Q: How can a small binder grip a site where greasy side chains lie among lysines, polar amides and exposed loop backbone? The target is a HIT domain-containing protein from Pseudomonadota, and the binder is a 73-residue minibinder.

Target: MGCIFCKVAKKEVQAYIIYEDSTTMCFLPKQMEVEGHIILAPKGHYEIIDDVPEDILADMMSTLKKVTEILTAKLGADGFNVLHASGNAAQQGVNHFCFHVLPRYSDDSIDAWPDLPYLKLDKEDVYNKLTN

Starting binder: QTEYERELERALDHAAELLNRRRKDYPRIIEARFENGRFIVIYEDGSIEIIPSLLDTDDPEEIRSDLMYHLGV

Predicted structure:
């Protein structure tokens, strides 16, 4: 499988990999939006969360914890946002499952929380659709 | 225009659309082309960015992923 992240995993495209193990990798994006912005991805090619084996998801979460420890220790990060998009409706860019890890710093002036509309929905109806 | 050329054009249009949504503080991309191993990105302000590809591939989706990695991820 030949997507750009697969090529990074295979070392066929050079990237600044800051952490990797047998199943996961963390590397810098080409254009960092915040100091320490990390792409965390499985080395295997999976496109959306539905496609990812559960053991790979567990490895991804373990690596996430390790990367946040690195970012805290090395850059002094005060907090983190983790962003993900599965599918075109969520505006997924590269069709390879990944997390964007955004370290946050006091007074960094970044607003990473989306400005979402208020919807007037019947909570009981939504609950029933989800549980029945 | 061949079926390959149409598929590549659709893939690059898709990339431009995603990048324009993501990069609101930047000039809008009005066209992205891939020719001779390079991306030619044309912006609404008339500027042009030339980006060498990182992949040696003919697959439109792989080409799209290359451009997304360069400009947006």
């Amino acid at each position: 499988m030949g997507c750009i992240f697969c090529k990074v995993a295979k070392k066929e495209v050079q990237a600044y990999i800051i952490y990797e193990d047998s199943t996961t990798m963390c590397f810098l994006p080409k254009q960092m939006e915040v100091e320490g912005h990390i792409i965390l991805a499985p080395k295997g090619h999976y496109e959306i969360i539905d496609d990812v084996p559960e053991d790979i998801l567990a490895d991804m979460m373990s690596t996430l914890k390790k990367v946040t420890e690195i970012l805290t220790a090395k850059l002094g990060a005060d907090g983190f946002n983790v962003l993900h998009a599965s599918g075109n409706a969520a505006q997924q860019g590269v069709n390879h499952f990944c997390f964007h890890v955004l370290p946050r710093y006091s007074d960094d002036s970044i607003d990473a929380w989306p400005d979402l509309p208020y919807l007037k929905l019947d909570k009981e109806d939504v609950y029933n659709k989800l549980t029945n | 225009q061949t079926e390959y050329e149409r598929e590549l054009e659709r893939a690059l249009d898709h990339a431009a659309e995603l990048l324009n949504r993501r990069r609101k503080d930047y000039p809008r991309i009005i066209e992205a082309r891939f020719e001779n191993g390079r991306f030619i990105v044309i912006y609404e302000d008339g500027s042009i960015e030339i980006i060498p590809s990182l992949l040696d591939t003919d697959d439109p989706e792989e080409i799209r992923s290359d451009l997304m990695y360069h400009l947006g991820v």

A: It has to cover the nonpolar surface while finding partners for any polar groups it buries. All structures and outcomes here are computed predictions, not laboratory measurements. Each trial changes the best binder so far, the incumbent, and is compared with it.

Q: The first trial makes L18→M in helix 1 and R64→L, S65→K and Y69→M in helix 2. What happens?

A: Originally, L18 touches target Q91, R64 and S65 hydrogen-bond to the target backbone at G93 and I4 respectively, and Y69 lies against target I4, F5, F27 and K30. The variant ranks far worse. It has no reliable docked position, and no single change can be blamed.

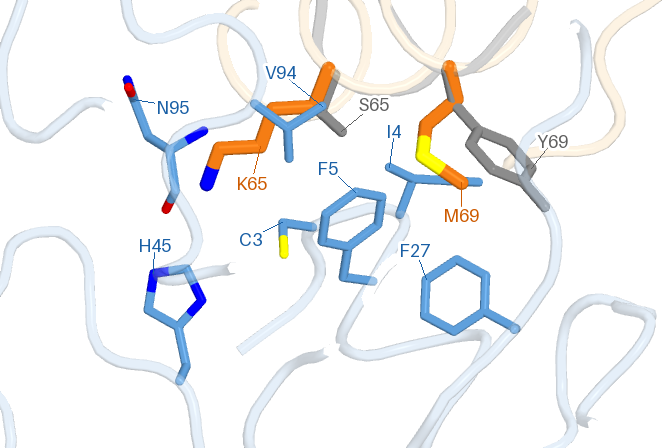
Y69→M and S65→K on the earlier pose near target I4, F5 and N95, with old side chains gray, new ones orange and target residues blue. Here and below, any dashes link polar atoms that lie close in one sampled model; the description keeps to bonds found in a majority of the models.

Q: What about H14→F, L18→Y, R21→Q and E61→Y?

A: L18 and R21 rest on target Q91, while H14 in helix 1 and E61 in helix 2 graze target N88 and N95 respectively. The set is predicted to diminish binding greatly. Its placement is uncertain, so contacts cannot explain why.

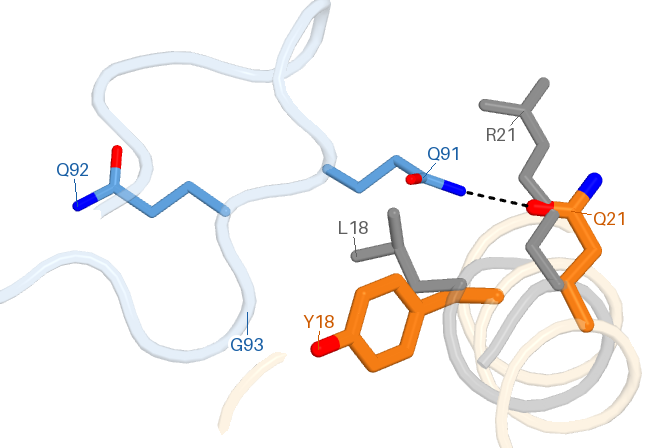
L18→Y and R21→Q beside target Q91, Q92 and G93.

Q: And E61→Q alone?

A: E61 only just reaches target N95. The change is predicted to be harmless but no improvement, so the incumbent stays. Q61 and S65 gain hydrogen bonds to N95, perhaps offset as binder R21 and V73 lose contact with target Q91 and I39.

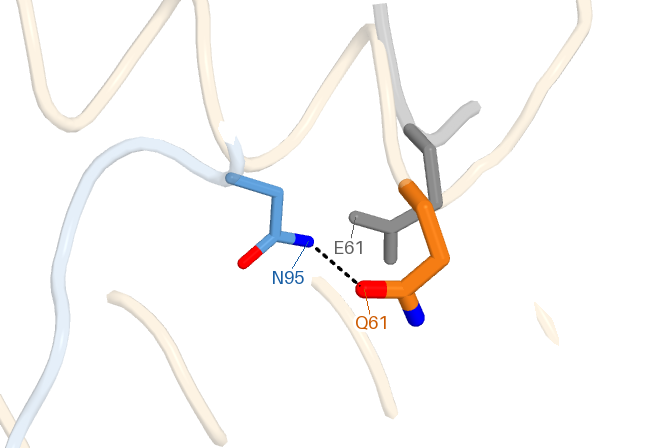
E61→Q beside target N95.

Q: What does Y69→Q do?

A: It removes the ring lying against target I4, F5, F27 and K30, and is predicted to destabilize the complex severely. No convincing arrangement remains, probably because a smaller, polar amide cannot cover that largely nonpolar patch.

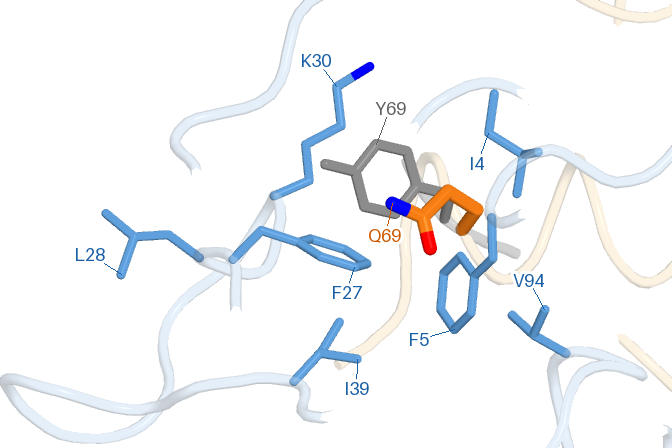
Y69→Q among target I4, F5, F27 and K30.

Q: How do L54→E, R64→L, Y69→R and H70→W fare?

A: Loop residue L54 touches target I4 and V13, R64 bonds to target G93, Y69 covers the patch, and H70 meets target K30 and Q31. This design ranks far worse and cannot be placed reliably. Losing the tyrosine may be enough to account for that.

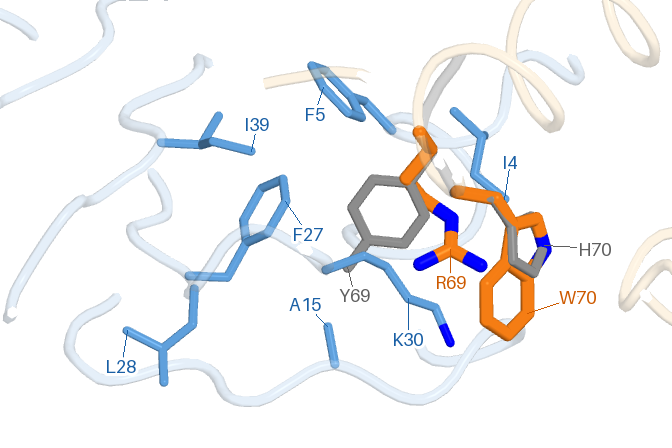
Y69→R and H70→W on the earlier pose, near target F5, F27 and K30.

Q: And R22→M, L54→I, E62→V and Y69→I?

A: R22 in helix 1 bonds to the backbone of target Q91, E62 in helix 2 touches target G2, and L54 and Y69 share target I4. The combination is predicted to be very damaging, leaving no clear binding geometry. Greasiness alone may not replace the ring, though the other changes cloud that reading.

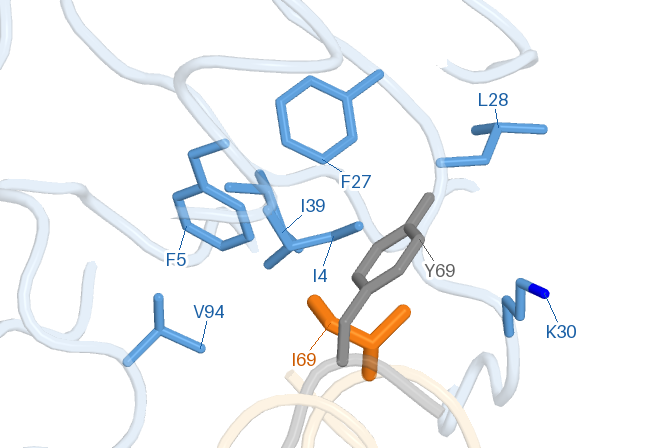
Y69→I among target I4, F5, F27 and K30.

Q: What of L55→M, S65→F, D66→V and Y69→F?

A: All four original residues meet target I4, D66 only faintly, and loop residue L55 also reaches target K7. The variant ranks far worse, with its docking unresolved. Phenylalanine keeps a ring at 69, so bulk at 65 is a suspect, but the missing hydroxyl could matter too.

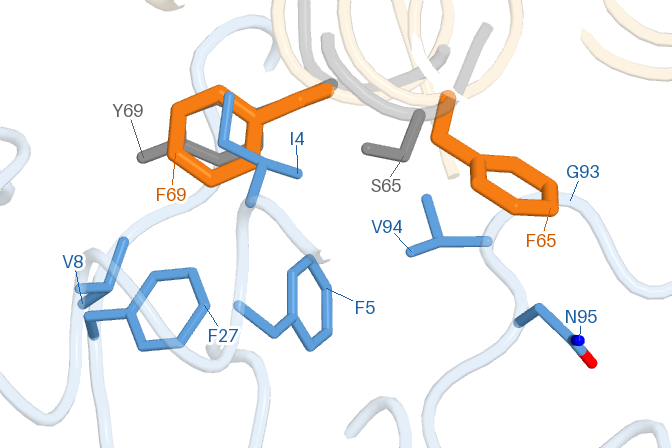
Y69→F and S65→F near target I4, F5, V94 and N95.

Q: What does S65→L do by itself?

A: S65 sits against target I4 and bonds to its backbone. Leucine is predicted to diminish binding sharply, and no dependable complex emerges. Its side chain cannot hydrogen-bond and may be too large for this spot.

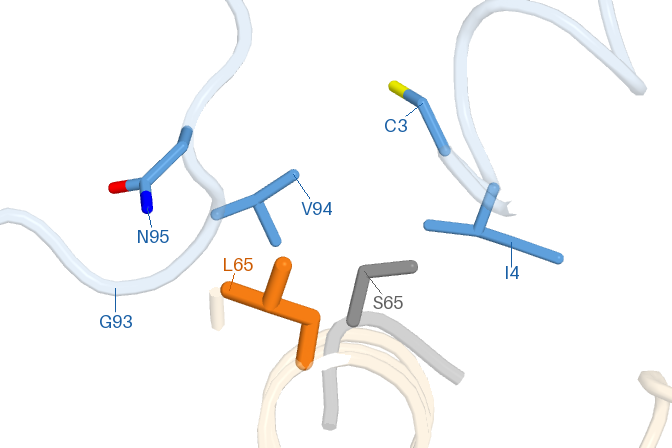
S65→L near target I4, V94 and N95.

Q: Suppose the changes are L55→V, E62→R, S65→F and V73→E?

A: L55, E62 and S65 lie along the target's stretch from G2 to K7, and the terminal V73 touches target I39 and H100. Together the changes are predicted to be very harmful. The binder finds no settled position, and bulk at 65 is again a plausible contributor.

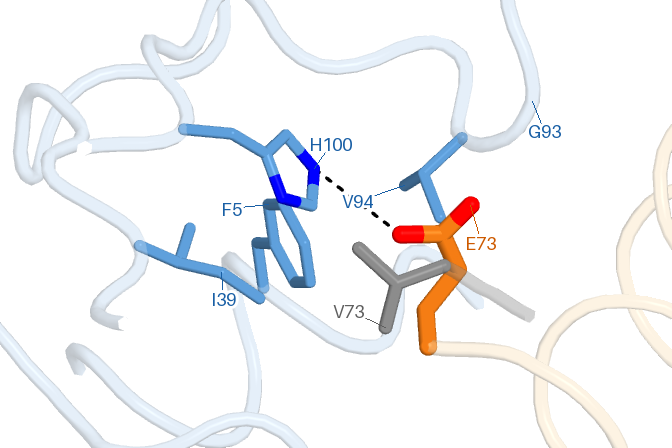
V73→E near target F5, I39 and H100.

Q: And L55→E, E62→Q, S65→V and D66→N?

A: On the target, L55 touches I4 and K7, E62 touches G2, S65 bonds to I4, and D66 brushes it. This set ranks far worse, without a trustworthy fit. Losing both nonpolar cover and a hydrogen bond around I4 could explain it.

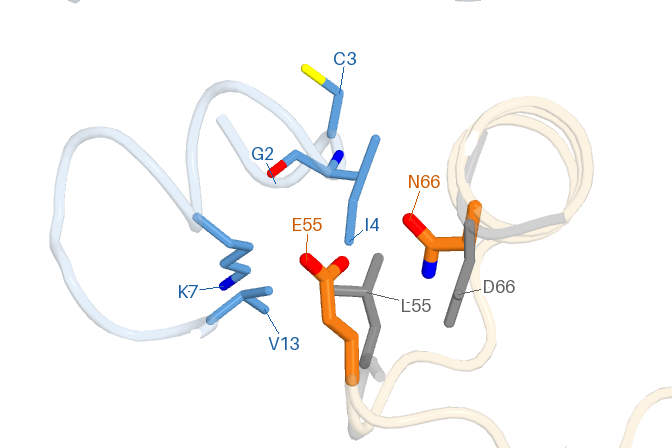
L55→E and D66→N on the earlier pose, near target I4 and K7.

Q: What about S65→D alone?

A: This replaces the hydroxyl-bearing residue bonded to target I4. It is predicted to boost binding, and the variant becomes the incumbent. D65 instead lies against target V94 and hydrogen-bonds to the backbone of N95. A short carboxylate probably suits that exposed backbone in a way leucine cannot.

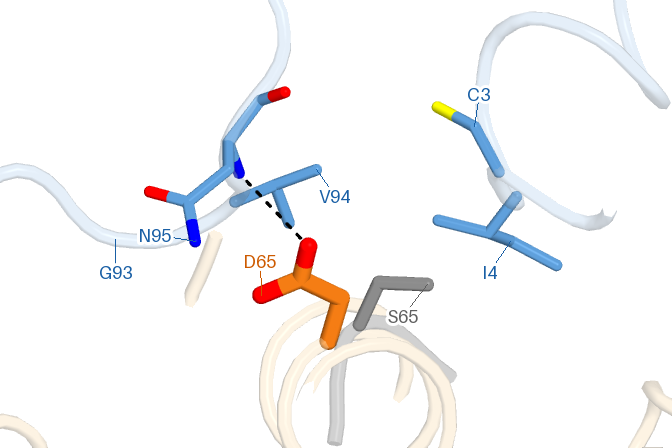
S65→D near target I4, V94 and N95.

Q: With D65 in place, what do Y26→R, L54→E, D66→E and V73→P do?

A: Beforehand, loop residue Y26 grazes target Q31, L54 touches target I4 and V13, D66 has no steady partner, and V73 meets target F5, I39 and H100. The set is predicted to be advantageous, and all four carry forward.

R26 hydrogen-bonds to Q31, and E54 keeps V13 while forming a salt bridge with target K30. E66 brushes I4, P73 rests on target E33, and binder H70 lets go of K30. The new polar pairings may outweigh the lost nonpolar contacts, but no change is isolated.

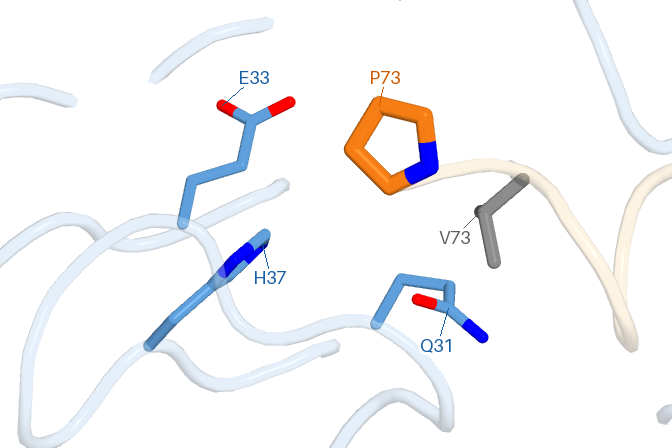
V73→P near target Q31, E33 and H37, with the old binder laid onto the new pose.

Q: How does R22→K compare?

A: R22 bonds to the backbone of target Q91. Lysine is predicted to be tolerated, ranking about level, so the incumbent stays. K22 keeps the bond and also leans on Q91, suggesting that either long, positive donor serves.

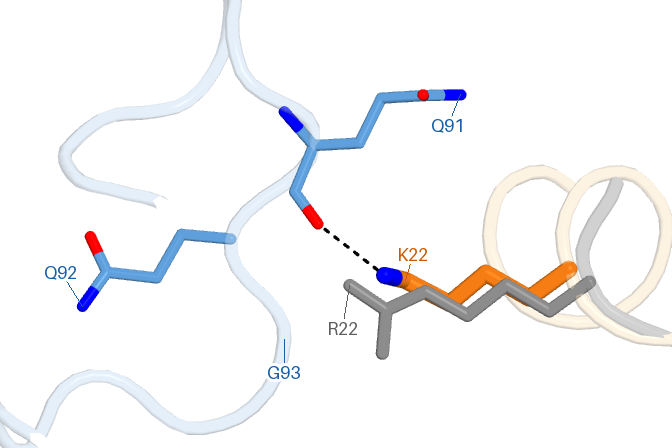
R22→K beside target Q91, Q92 and G93.

Q: And L55→R, D65→L, E66→A and Y69→L?

A: L55, Y69 and, faintly, E66 surround target I4, while D65 holds target V94 and N95. The changes are predicted to destabilize the complex greatly. No firm placement survives, in keeping with the single trials that put leucine at 65 or removed the ring at 69.

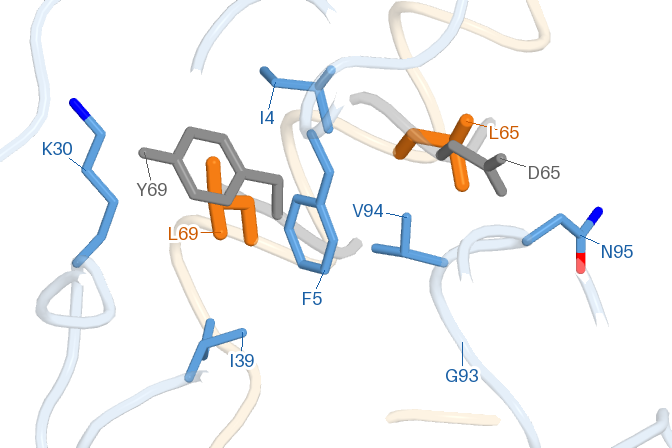
Y69→L and D65→L near target I4, F5, V94 and N95.

Q: What comes of R21→Q, R22→K, E61→M and E62→D?

A: R21 and R22 engage target Q91, E61 skims target N95, and E62 touches target G2. This design ranks better and becomes the incumbent. Q21 now hydrogen-bonds to Q91, K22 keeps the backbone bond, and M61 and D62 retain their predecessors' contacts. Binder D65 adds a bond to N95, and Y69 regains target F27. Better amide pairing may contribute, though the credit belongs to the set.

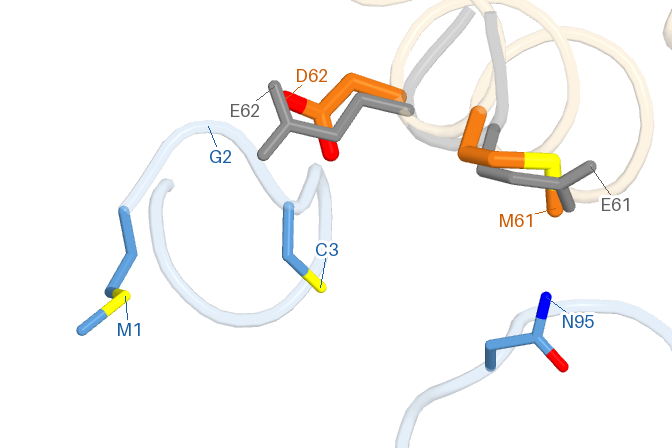
E62→D and E61→M near target G2, C3 and N95.

Q: What about Q21→S, L55→R, Y69→R and L71→R?

A: Q21 bonds to target Q91, L55 and Y69 cover target I4 and its neighbours, and L71 in helix 2 grazes target Q31. The result is predicted to be highly damaging, with no credible docking. Arginines probably make poor cover for a greasy patch flanked by lysines.

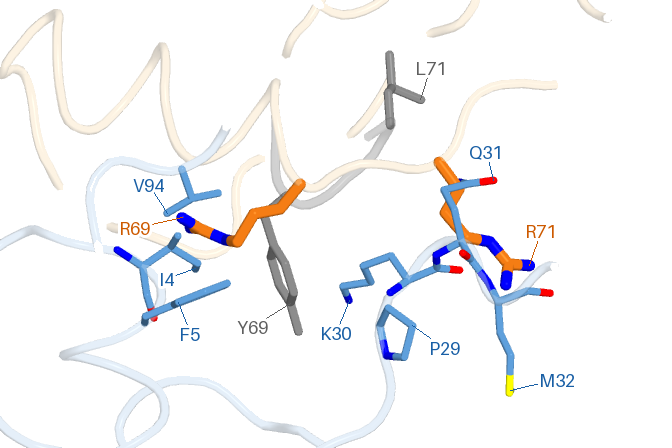
Y69→R and L71→R on the earlier pose, near target I4, F5, K30 and Q31.

Q: And D65→T, E66→D, Y69→N and L71→Y?

A: D65 bonds to target N95, E66 and Y69 touch target I4, and L71 brushes target Q31. The variant ranks far worse, and its position is undetermined. Losing both the carboxylate at 65 and the ring at 69 is a likely cause.

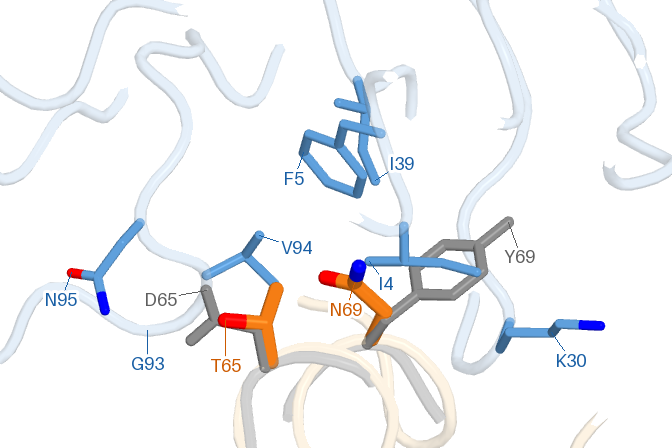
Y69→N and D65→T on the earlier pose, near target I4, F5, V94 and N95.

Q: How do L18→A, E54→Y, L55→I and D65→M fare?

A: On the target, L18 touches Q91, E54 meets V13 and K30, L55 covers I4 and K7, and D65 holds V94 and N95. The set is predicted to diminish binding greatly. No reliable interface forms, perhaps because the salt bridge and the aspartate's hydrogen bonds go together.

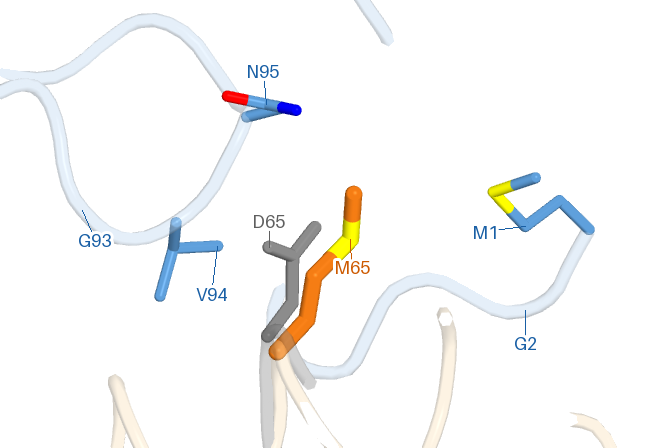
D65→M near target G93, V94 and N95.

Q: Which design is best overall?

A: The incumbent, which ranks far better than the start and has a confidently predicted interface. It carries R21→Q, R22→K, Y26→R, L54→E, E61→M, E62→D, S65→D, D66→E and V73→P.

Final binder: QTEYERELERALDHAAELLNQKRKDRPRIIEARFENGRFIVIYEDGSIEIIPSELDTDDPMDIRDELMYHLGP

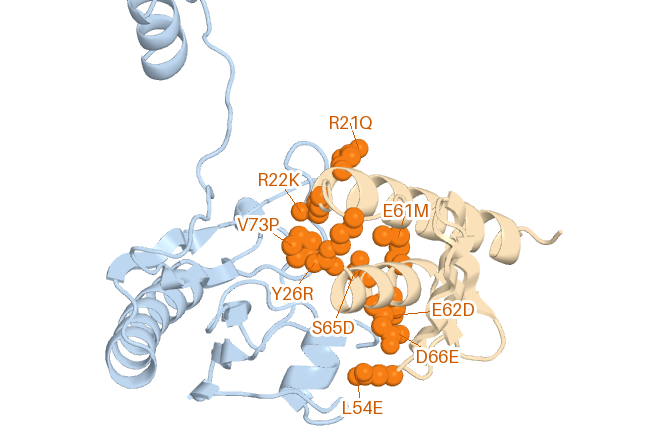
The final complex, with the target pale blue, the binder pale orange and side chains that differ from the start as orange spheres.

Q: So what does this target want from a binder?

A: The predictions favor tyrosine at binder position 69, over target I4, F5, F27 and K30, and a short hydrogen-bonding side chain at 65, preferably aspartate facing target N95. Single changes support both.

The surrounding preferences rest mostly on contacts and grouped changes. L55 covers target I4 and K7. E54 pairs with target K30, and R26 bonds to target Q31 and forms a salt bridge with target E33. L18, Q21 and a lysine or arginine at 22 gather around target Q91, while R64 and M68 meet target G93.

The predictions argue against bulky nonpolar residues at 65 and against giving up Y69. They favor keeping that aromatic centre and matching the charges and amides around it.